The target is methylated-DNA--protein-cysteine methyltransferase, a DNA repair protein: MIEYFDIDSPLGRIRLAAQNGELTGCYFEDQKYYPELTTLWRHNPDCTVLQEAARQLELYFAGQLQRFDLPLAPKGTAFQQEVWSALSDIESGRLSTYQQIANFLGRPRATRAVGAAVGRNPISVIIPCHRVIGGNGSLTGYAGGLNRKQALLELENALL

The starting binder is a nanobody (VHH): QVQLVESGGGLVQAGGSLRLSCAASGSDISLLSMGWYRQAPGKERELVAAIFPALDYTYYADSVKGRFTISRDNAKNTVYLQMNSLKPEDTAVYYCAAVQPGSTTLYWGQGTQVTVSS

The two are predicted to dock like this:
């Protein structure tokens, strides 16, 4: 059973999802790869981990939180989970390139596969895939749209 | 291509005020992250103030908080830096900068000199 509820944010509505007391999803409305609700999903505004995620996101968007402290359980392949773990090490205000992530994982020729995994991040903002850019400085893409990627980087003072 | 032209620099007595202008062309400033940098002789260029479109918030370096105000006029496609209570330490070339949409690349103006005499 996946528990969820929605919150508002300056960048649009966000759906938060959890299973077994761990955060499994954070999705912007209209983003790429938005999950379909199934009978396995239950709306639960009293879910404790989701309430805490919402509180930390509110502080983040107010510029009062730079590092999230939440139990995370993103679902994916072993490779995807390696990539997402590496993303979590990128500090607010810092950027990495797709090639740098590939090098860190010991897979220097896997830049395309790293990019695909970054784009499949199920926990937007909290796993900071928006902090990964192209080697030429291009923002490249973001499941939530380039306008949201730019806004997140602005909030984190990563662009100026 | 975004082009930035600064104006409003000059010589002013300590305690005085100046307003710098940065006129932009080639893009709508309502969509740009923009800021003012300054560079004093022998020092590195430093960010002084910034204005961000998506969340409509501003940043100020500690050295200028309470004295400088960044603002924008979307109709004139211009960003301003109002500088009050100026100190000799504020003497520098001031540069307007903008982040290219979809990139981390900065566009720079040519700079305008601000000189604060004691």
């Amino acid at each position: 059973m996946i528990e969820y509820f929605d919150i508002d944010s300056p960048l649009g509505r966000i759906r938060l999802a959890a299973q077994n007391g761990e955060l499994t999803g954070c999705y912007f409305e209209d983003q790429k790869y938005y999950p379909e609700l199934t009978t396995l999903w239950r709306h639960n505004p009293d879910c404790t981990v989701l309430q805490e995620a919402a509180r930390q996101l509110e502080l983040y968007f107010a510029g009062q939180l730079q590092r999230f402290d939440l139990p995370l359980a993103p679902k994916g392949t072993a490779f995807q989970q390696e990539v997402w773990s590496a993303l979590s090490d990128i500090e607010s205000g810092r950027l990495s390139t797709y090639q740098q992530i590939a090098n860190f994982l010991g897979r220097p020729r896997a830049t395309r596969a790293v990019g695909a995994a970054v784009g499949r991040n199920p926990i937007s903002v909290i796993i900071p895939c928006h902090r990964v850019i192209g080697g030429n400085g291009s923002l490249t893409g973001y499941a939530g749209g380039l306008n949201r990627k730019q806004a997140l980087l602005e909030l984190e003072n990563a662009l100026l | 291509q975004v082009q930035l032209v600064e104006s409003g620099g000059g010589l002013v007595q300590a305690g005085g005020s100046l307003r710098l202008s940065c006129a932009a062309s080639g893009s709508d400033i309502s969509l740009l992250s923009m800021g003012w940098y300054r560079q004093a002789p022998g020092k590195e260029r430093e960010l002084v103030a910034a204005i961000f479109p998506a969340l409509d918030y501003t940043y100020y370096a500690d050295s200028v908080k309470g004295r400088f105000t960044i603002s924008r006029d979307n109709a004139k496609n211009t960003v301003y830096l109002q500088m009050n209570s100026l100190k000799p330490e504020d003497t520098a070339v001031y540069y307007c900068a903008a982040v290219q949409p979809g990139s981390t690349t900065l566009y720079w103006g040519q700079g305008t000199q601000v000189t604060v005499s004691s």

The target site combines a helix bearing Gln150, Ala151, Glu154 and Leu155 with nearby loops, including Gly137 to Leu139 and the hydrophobic tail residues Leu159 and Leu160. The binder's CDR2 loop lies against the helix, while its CDR3 loop hydrogen-bonds to the target backbone at Gly137 and Leu139.

All structures and outcomes here are predictions from modeled interfaces, not measurements. Substitutions are always in the binder, and each variant is built on and compared with the working design, the best so far. Numbering is sequential along each chain, with no antibody scheme.

## Variant 1

What do V99Y and T104Y do in CDR3?

The pair is computed to be unfavorable. Binder Val99 originally rests against target Leu159 and Leu160, and binder Thr104 against target Ile133 and Leu159. Two large rings may crowd this patch, but the variant has no reliably modeled placement to confirm that.

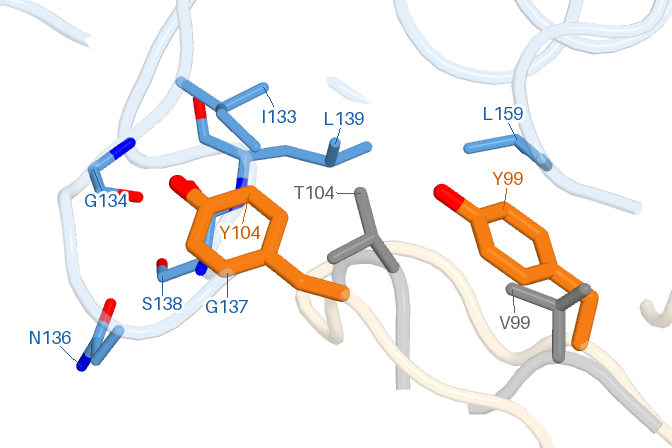
T104Y and V99Y are overlaid on the earlier pose near target Ile133, Gly137 and Leu159, with old side chains gray, new ones orange and target residues blue. Each close-up shows one of several predicted models, with close polar atoms joined by dashes; the text counts only contacts that most of the models share.

## Variant 2

How do A50W, Y57F and G102T fare together?

They are computed to be unfavorable. Binder Ala50 and Tyr57 only graze the target, whereas the backbone of binder Gly102 hydrogen-bonds to target Leu139 and Gln150. Added bulk at 50 or 102 could disturb the fit, though the new arrangement is uncertain.

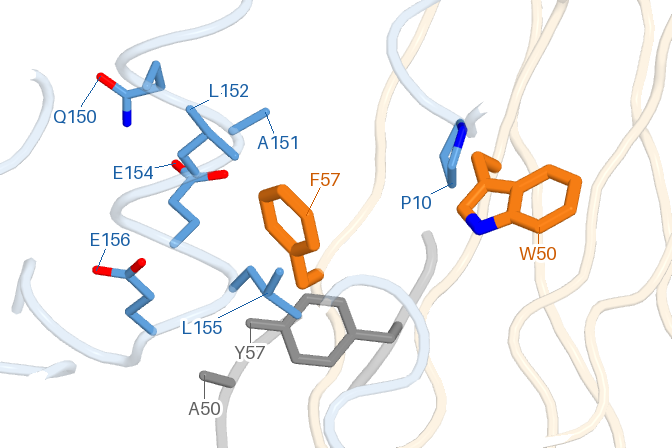
Y57F and A50W appear with target Ala151, Glu154 and Leu155.

## Variant 3

What follows from S33G, F52M and G102L?

This set is computed to be unfavorable, and its contacts cannot be assigned. Glycine removes the binder Ser33 hydroxyl that bonds to target Glu154, and methionine replaces a ring lying against target Glu154 and Leu160. Either loss could matter, as could the leucine at 102.

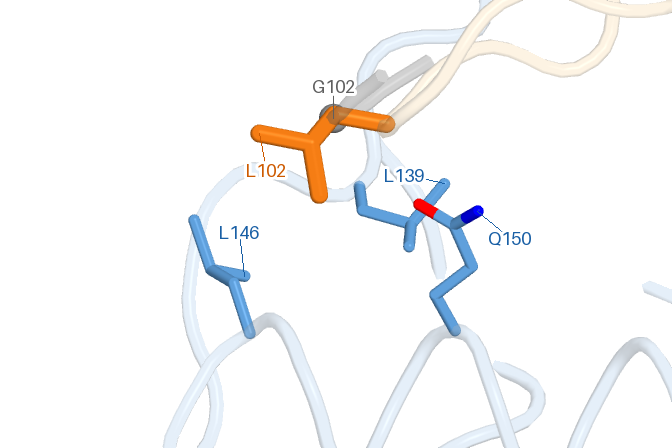
G102L is shown beside target Leu139, Leu146 and Gln150.

## Variant 4

What is the effect of Y57R with S103T?

The combination is computed to be favorable and becomes the working design. Where tyrosine hardly reaches the target, binder Arg57 packs against target Leu155 and hydrogen-bonds to Asn157 and the Glu154 backbone. Binder Thr103 loses serine's bond to target Gly137. Arginine, with its long reach and several hydrogen-bond donors, is therefore the likelier contributor, although neither substitution is tested alone.

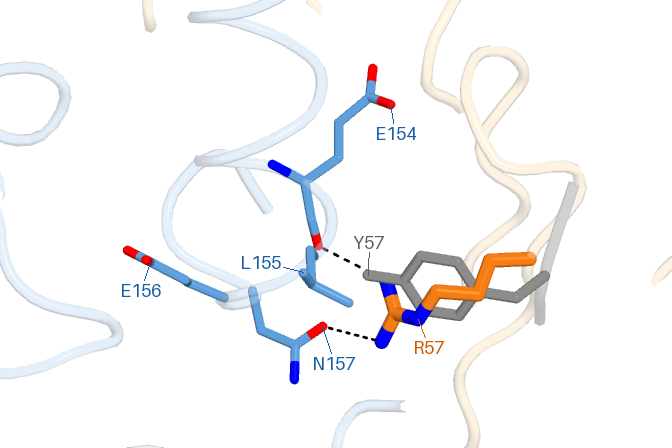
Y57R is shown with target Glu154, Leu155 and Asn157.

## Variant 5

How does the working design respond to M34Y and G102I?

The result is computed to be strongly unfavorable, with no dependable binding geometry. Binder Met34 only brushes target Leu160, but this position usually points into a nanobody's core, where tyrosine may not fit. A branched isoleucine might also strain the backbone bond from binder 102 to target Leu139.

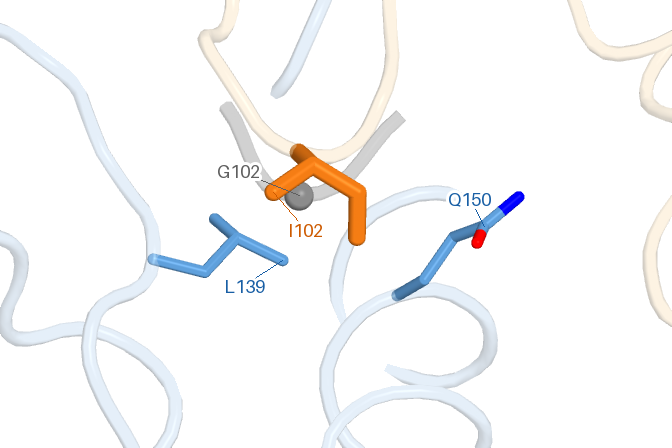
G102I appears near target Leu139 and Gln150.

## Variant 6

What happens when CDR2 takes F52S and L55V?

These substitutions are computed to be strongly unfavorable. In the working design, binder Phe52 covers target Glu154 and Leu160, while binder Leu55 meets target Pro10, Leu11 and Leu155. Shortening both plausibly sacrifices buried nonpolar surface, though the resulting complex is too uncertain to inspect.

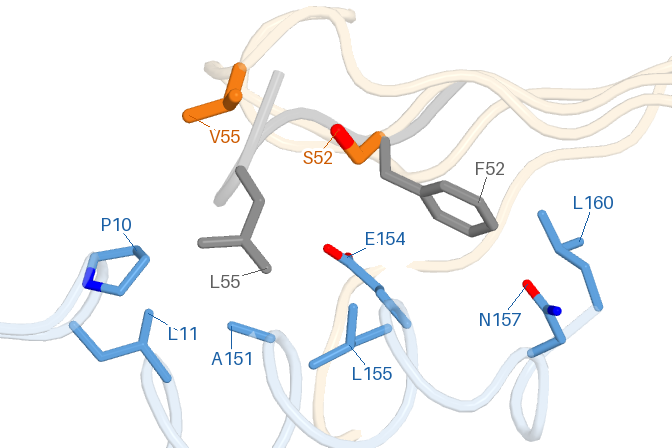
L55V and F52S are overlaid on the earlier pose by target Pro10, Glu154, Leu155 and Leu160.

## Variant 7

Where do S33W, F52V and V99T lead?

Together they are computed to be strongly unfavorable, and no trustworthy placement emerges. The binder gives up a hydroxyl bonded to target Glu154 and a ring against target Leu160, and position 99 turns polar where it met the tail leucines. Any of these might explain the decline.

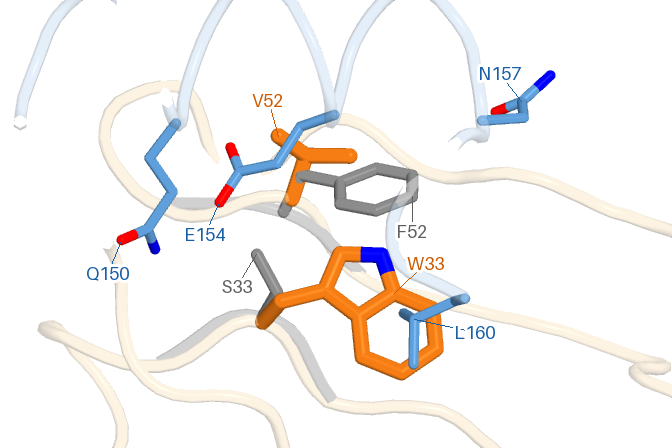
S33W and F52V are superimposed on the earlier pose near target Glu154 and Leu160.

## Variant 8

What comes of T105A and L106P in CDR3?

This pair is computed to be strongly unfavorable. Binder Thr105 has no consistent target contact, but binder Leu106 leans on target Leu160. Proline shortens that side chain and restricts the backbone, making it the likelier cause, although the variant's contacts remain unresolved.

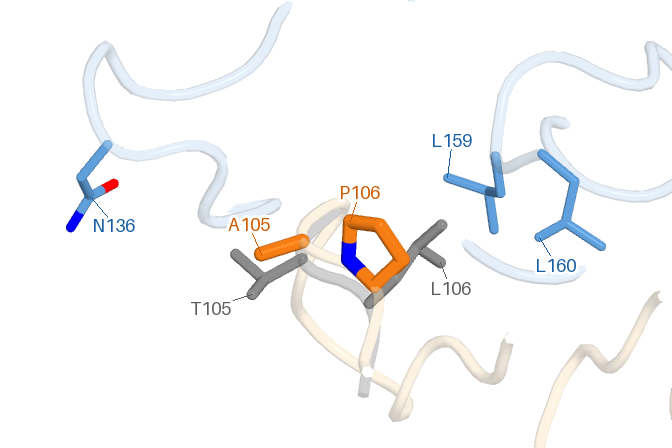
L106P and T105A appear with target Asn136, Leu159 and Leu160.

## Variant 9

How do R57K and T104I compare with the working design?

They are computed to be about neutral and are not kept. Binder Lys57 preserves the hydrogen bonds to target Glu154 and Asn157 but loses the packing against Leu155. Binder Ile104 trades threonine's side-chain hydrogen bond for contact with target Leu95, Ile133 and Gly137, keeping the backbone bond. Gains and losses may cancel.

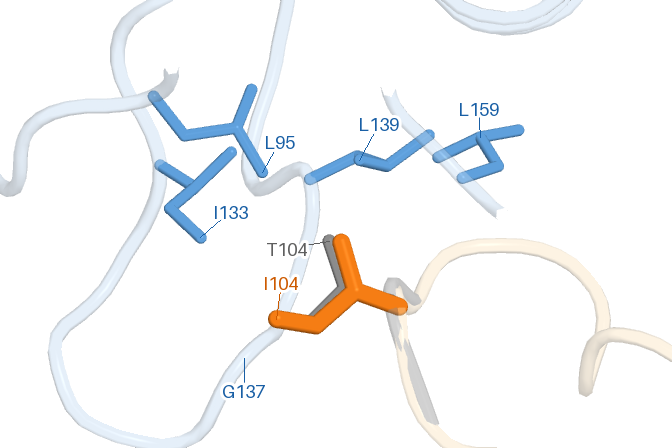
T104I is shown among target Leu95, Ile133 and Gly137.

## Variant 10

What do L55F and P101A bring?

The outcome is computed to be roughly neutral, so the working design stands. Binder Phe55 retains leucine's contacts and adds target Phe61, while binder 101 skims target Gln150 as either proline or alanine. The extra contact yields no evident net benefit.

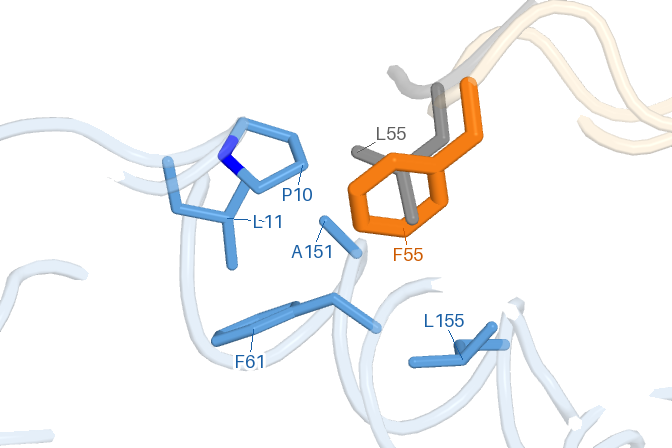
L55F appears with target Pro10, Leu11, Phe61 and Leu155.

## Variant 11

What results from combining A54I and G102Y?

The variant is computed to be strongly favorable, and both substitutions carry forward. Binder Ile54 extends alanine's contact with target Ala151 to Asn147, Gln150 and Glu154. Binder Tyr102 keeps the backbone bond to target Leu139, makes another to Gln150, and lies against Leu146, Asn147 and Gln150.

Broader coverage of the helix apparently outweighs the packing lost between binder Ser33 and target Glu154, and between binder Leu55 and target Leu155. Each substitution's share is unknown.

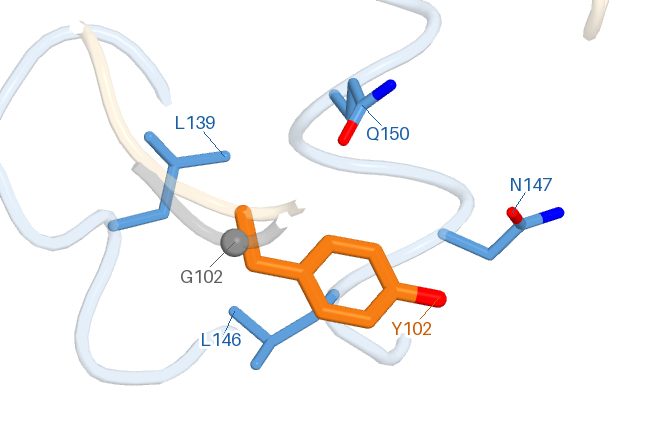
G102Y is shown with target Leu139, Leu146, Asn147 and Gln150.

## Variant 12

How does the design take to S33G, A50Y and P53Y?

This trio is computed to be strongly unfavorable, leaving the binder's position unclear. Binder Ser33 can no longer offer its hydroxyl to target Glu154. Binder Ala50 and Pro53 make only glancing contact beforehand, but that need not mean there is room for two tyrosines.

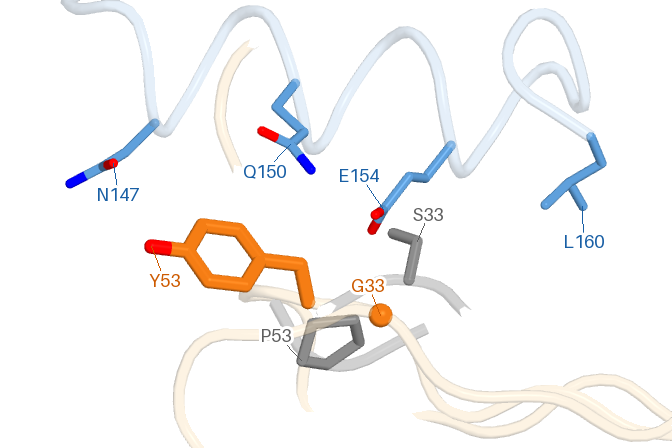
P53Y and S33G appear near target Gln150, Glu154 and Leu160.

## Variant 13

What is the outcome of F52K with Y102S?

It is computed to be strongly unfavorable. The binder loses one ring against target Glu154 and Leu160 and another against target Leu146, Asn147 and Gln150. Lysine could in principle pair with the glutamate, but no credible structure supports such a salt bridge.

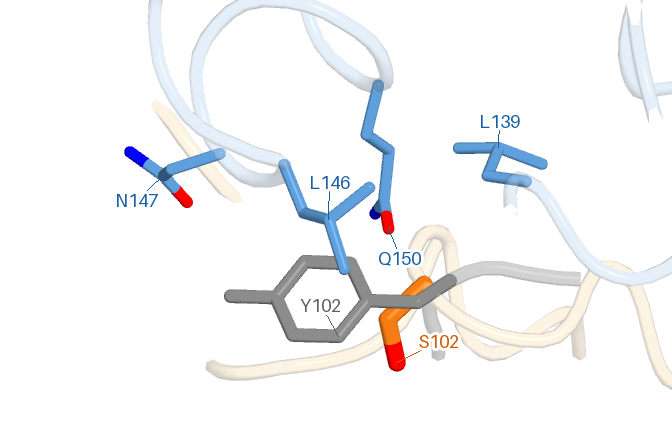
Y102S is overlaid on the earlier pose beside target Leu146, Asn147 and Gln150.

## Variant 14

How do M34G, F52D and Y102H play out?

The three are computed to be strongly unfavorable, with no well-defined complex. The same two binder rings are replaced, and aspartate at 52 may repel target Glu154. Glycine at 34 could also leave a cavity in the nanobody's core.

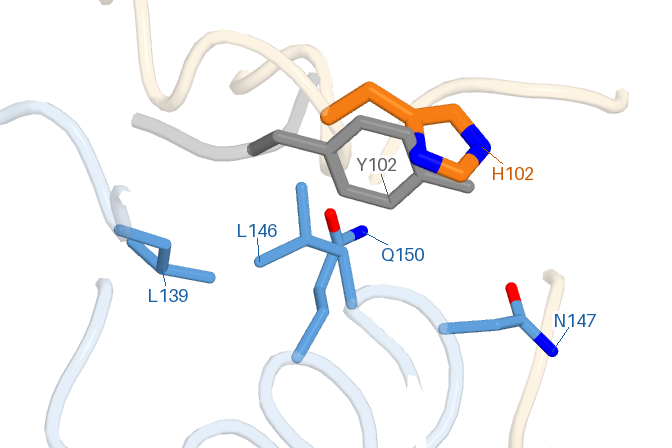
Y102H is superimposed on the earlier pose near target Leu139, Leu146 and Gln150.

## Variant 15

What happens with M34V and L55I?

The pair is computed to be favorable and enters the working design. Binder Ile55 keeps contact with target Ala151, exchanges Pro10 and Leu11 for Glu154 and Leu155, and bonds to Glu154 through its own backbone. Binder 34 still only brushes target Leu160, while binder Ser33 swaps its bond to target Glu154 for packing against Leu160. A closer fit to the helix may explain the gain, though an internal effect of valine is possible.

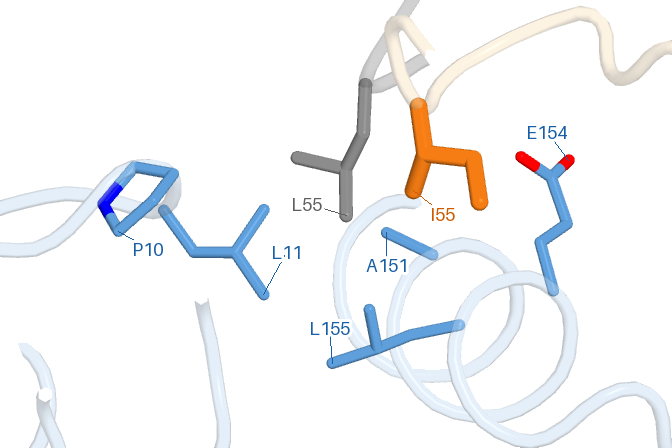
L55I is shown with target Pro10, Leu11, Ala151, Glu154 and Leu155.

## Variant 16

What follows when V34M accompanies I54L?

This variant is computed to be strongly unfavorable, and the contacts do not explain why. Binder Leu54 meets the same target residues as isoleucine, and position 34 remains marginal. Binder Tyr37 replaces Ser33 against target Leu160, and binder Tyr102 even gains a hydrogen bond to target Asn147.

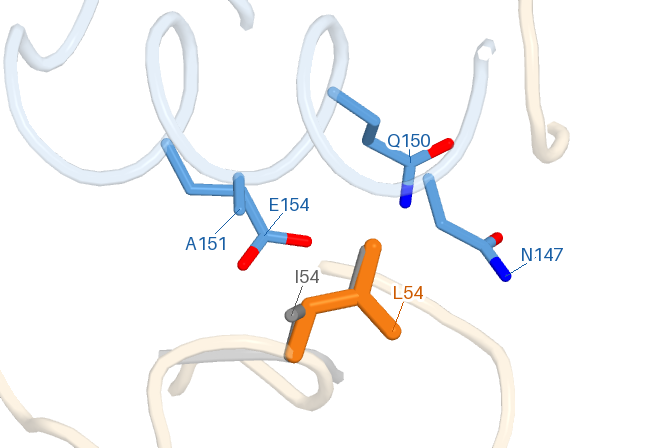
I54L appears beside target Asn147, Gln150, Ala151 and Glu154.

## Variant 17

What do L32S, F52Y and T104I do together?

They are computed to be favorable, and all are kept. Binder Tyr52 preserves the ring's packing and adds a hydrogen bond to target Asn157. Binder Ile104 holds its contacts with target Ile133 and Gly137, apart from threonine's side-chain bond, and position 32 has no steady contact before or after.

Elsewhere, the binder Leu31 backbone bonds to target Gln150, binder Ile55 reaches target Leu11, and binder Tyr102 trades packing against target Gln150 for a bond to Asn147. Since T104I is part of a neutral pair earlier, F52Y is a plausible but unproven source of the gain.

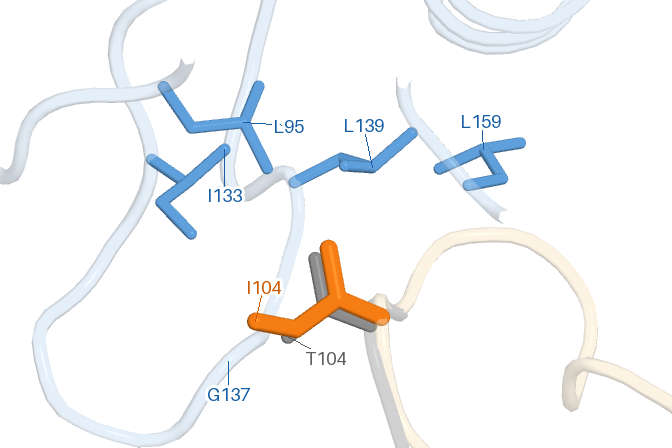
T104I is shown near target Ile133, Gly137 and Leu159.

## What the target wants

Variant 17 is the overall best, computed to be strongly favorable relative to the start. It carries L32S, M34V, F52Y, A54I, L55I, Y57R, G102Y, S103T and T104I, and its interface is predicted with confidence.

Its sequence is: QVQLVESGGGLVQAGGSLRLSCAASGSDISLSSVGWYRQAPGKERELVAAIYPIIDRTYYADSVKGRFTISRDNAKNTVYLQMNSLKPEDTAVYYCAAVQPYTITLYWGQGTQVTVSS

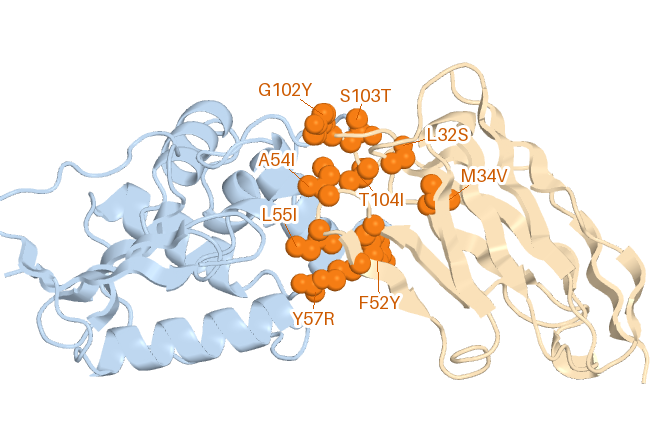
The whole complex shows the target in pale blue and the binder in pale orange, with substituted side chains as orange spheres.

The predictions favor broad coverage of the target helix from Leu146 to Leu155, supplied by isoleucines at binder 54 and 55 and tyrosine at 102. They favor an aromatic ring at binder 52, against target Glu154 and Leu160, and a compact nonpolar residue at 99 beside the tail leucines. Binder 57 suits a long hydrogen-bond donor, although its partner can shift: the final arginine bonds to the backbone of target Phe61. Backbone bonds from binder 102 and 104 to target Leu139 and Gly137 persist in every working design, with threonine or isoleucine accepted at 104.

The predictions disfavor variants that remove the ring at 52, put large aromatics at 34 or 50, replace Ser33 with glycine or tryptophan, or introduce proline at 106. Even leucine at 54, paired with methionine at 34, fares poorly. Every variant combines substitutions, so these cautions apply most firmly to the combinations tried.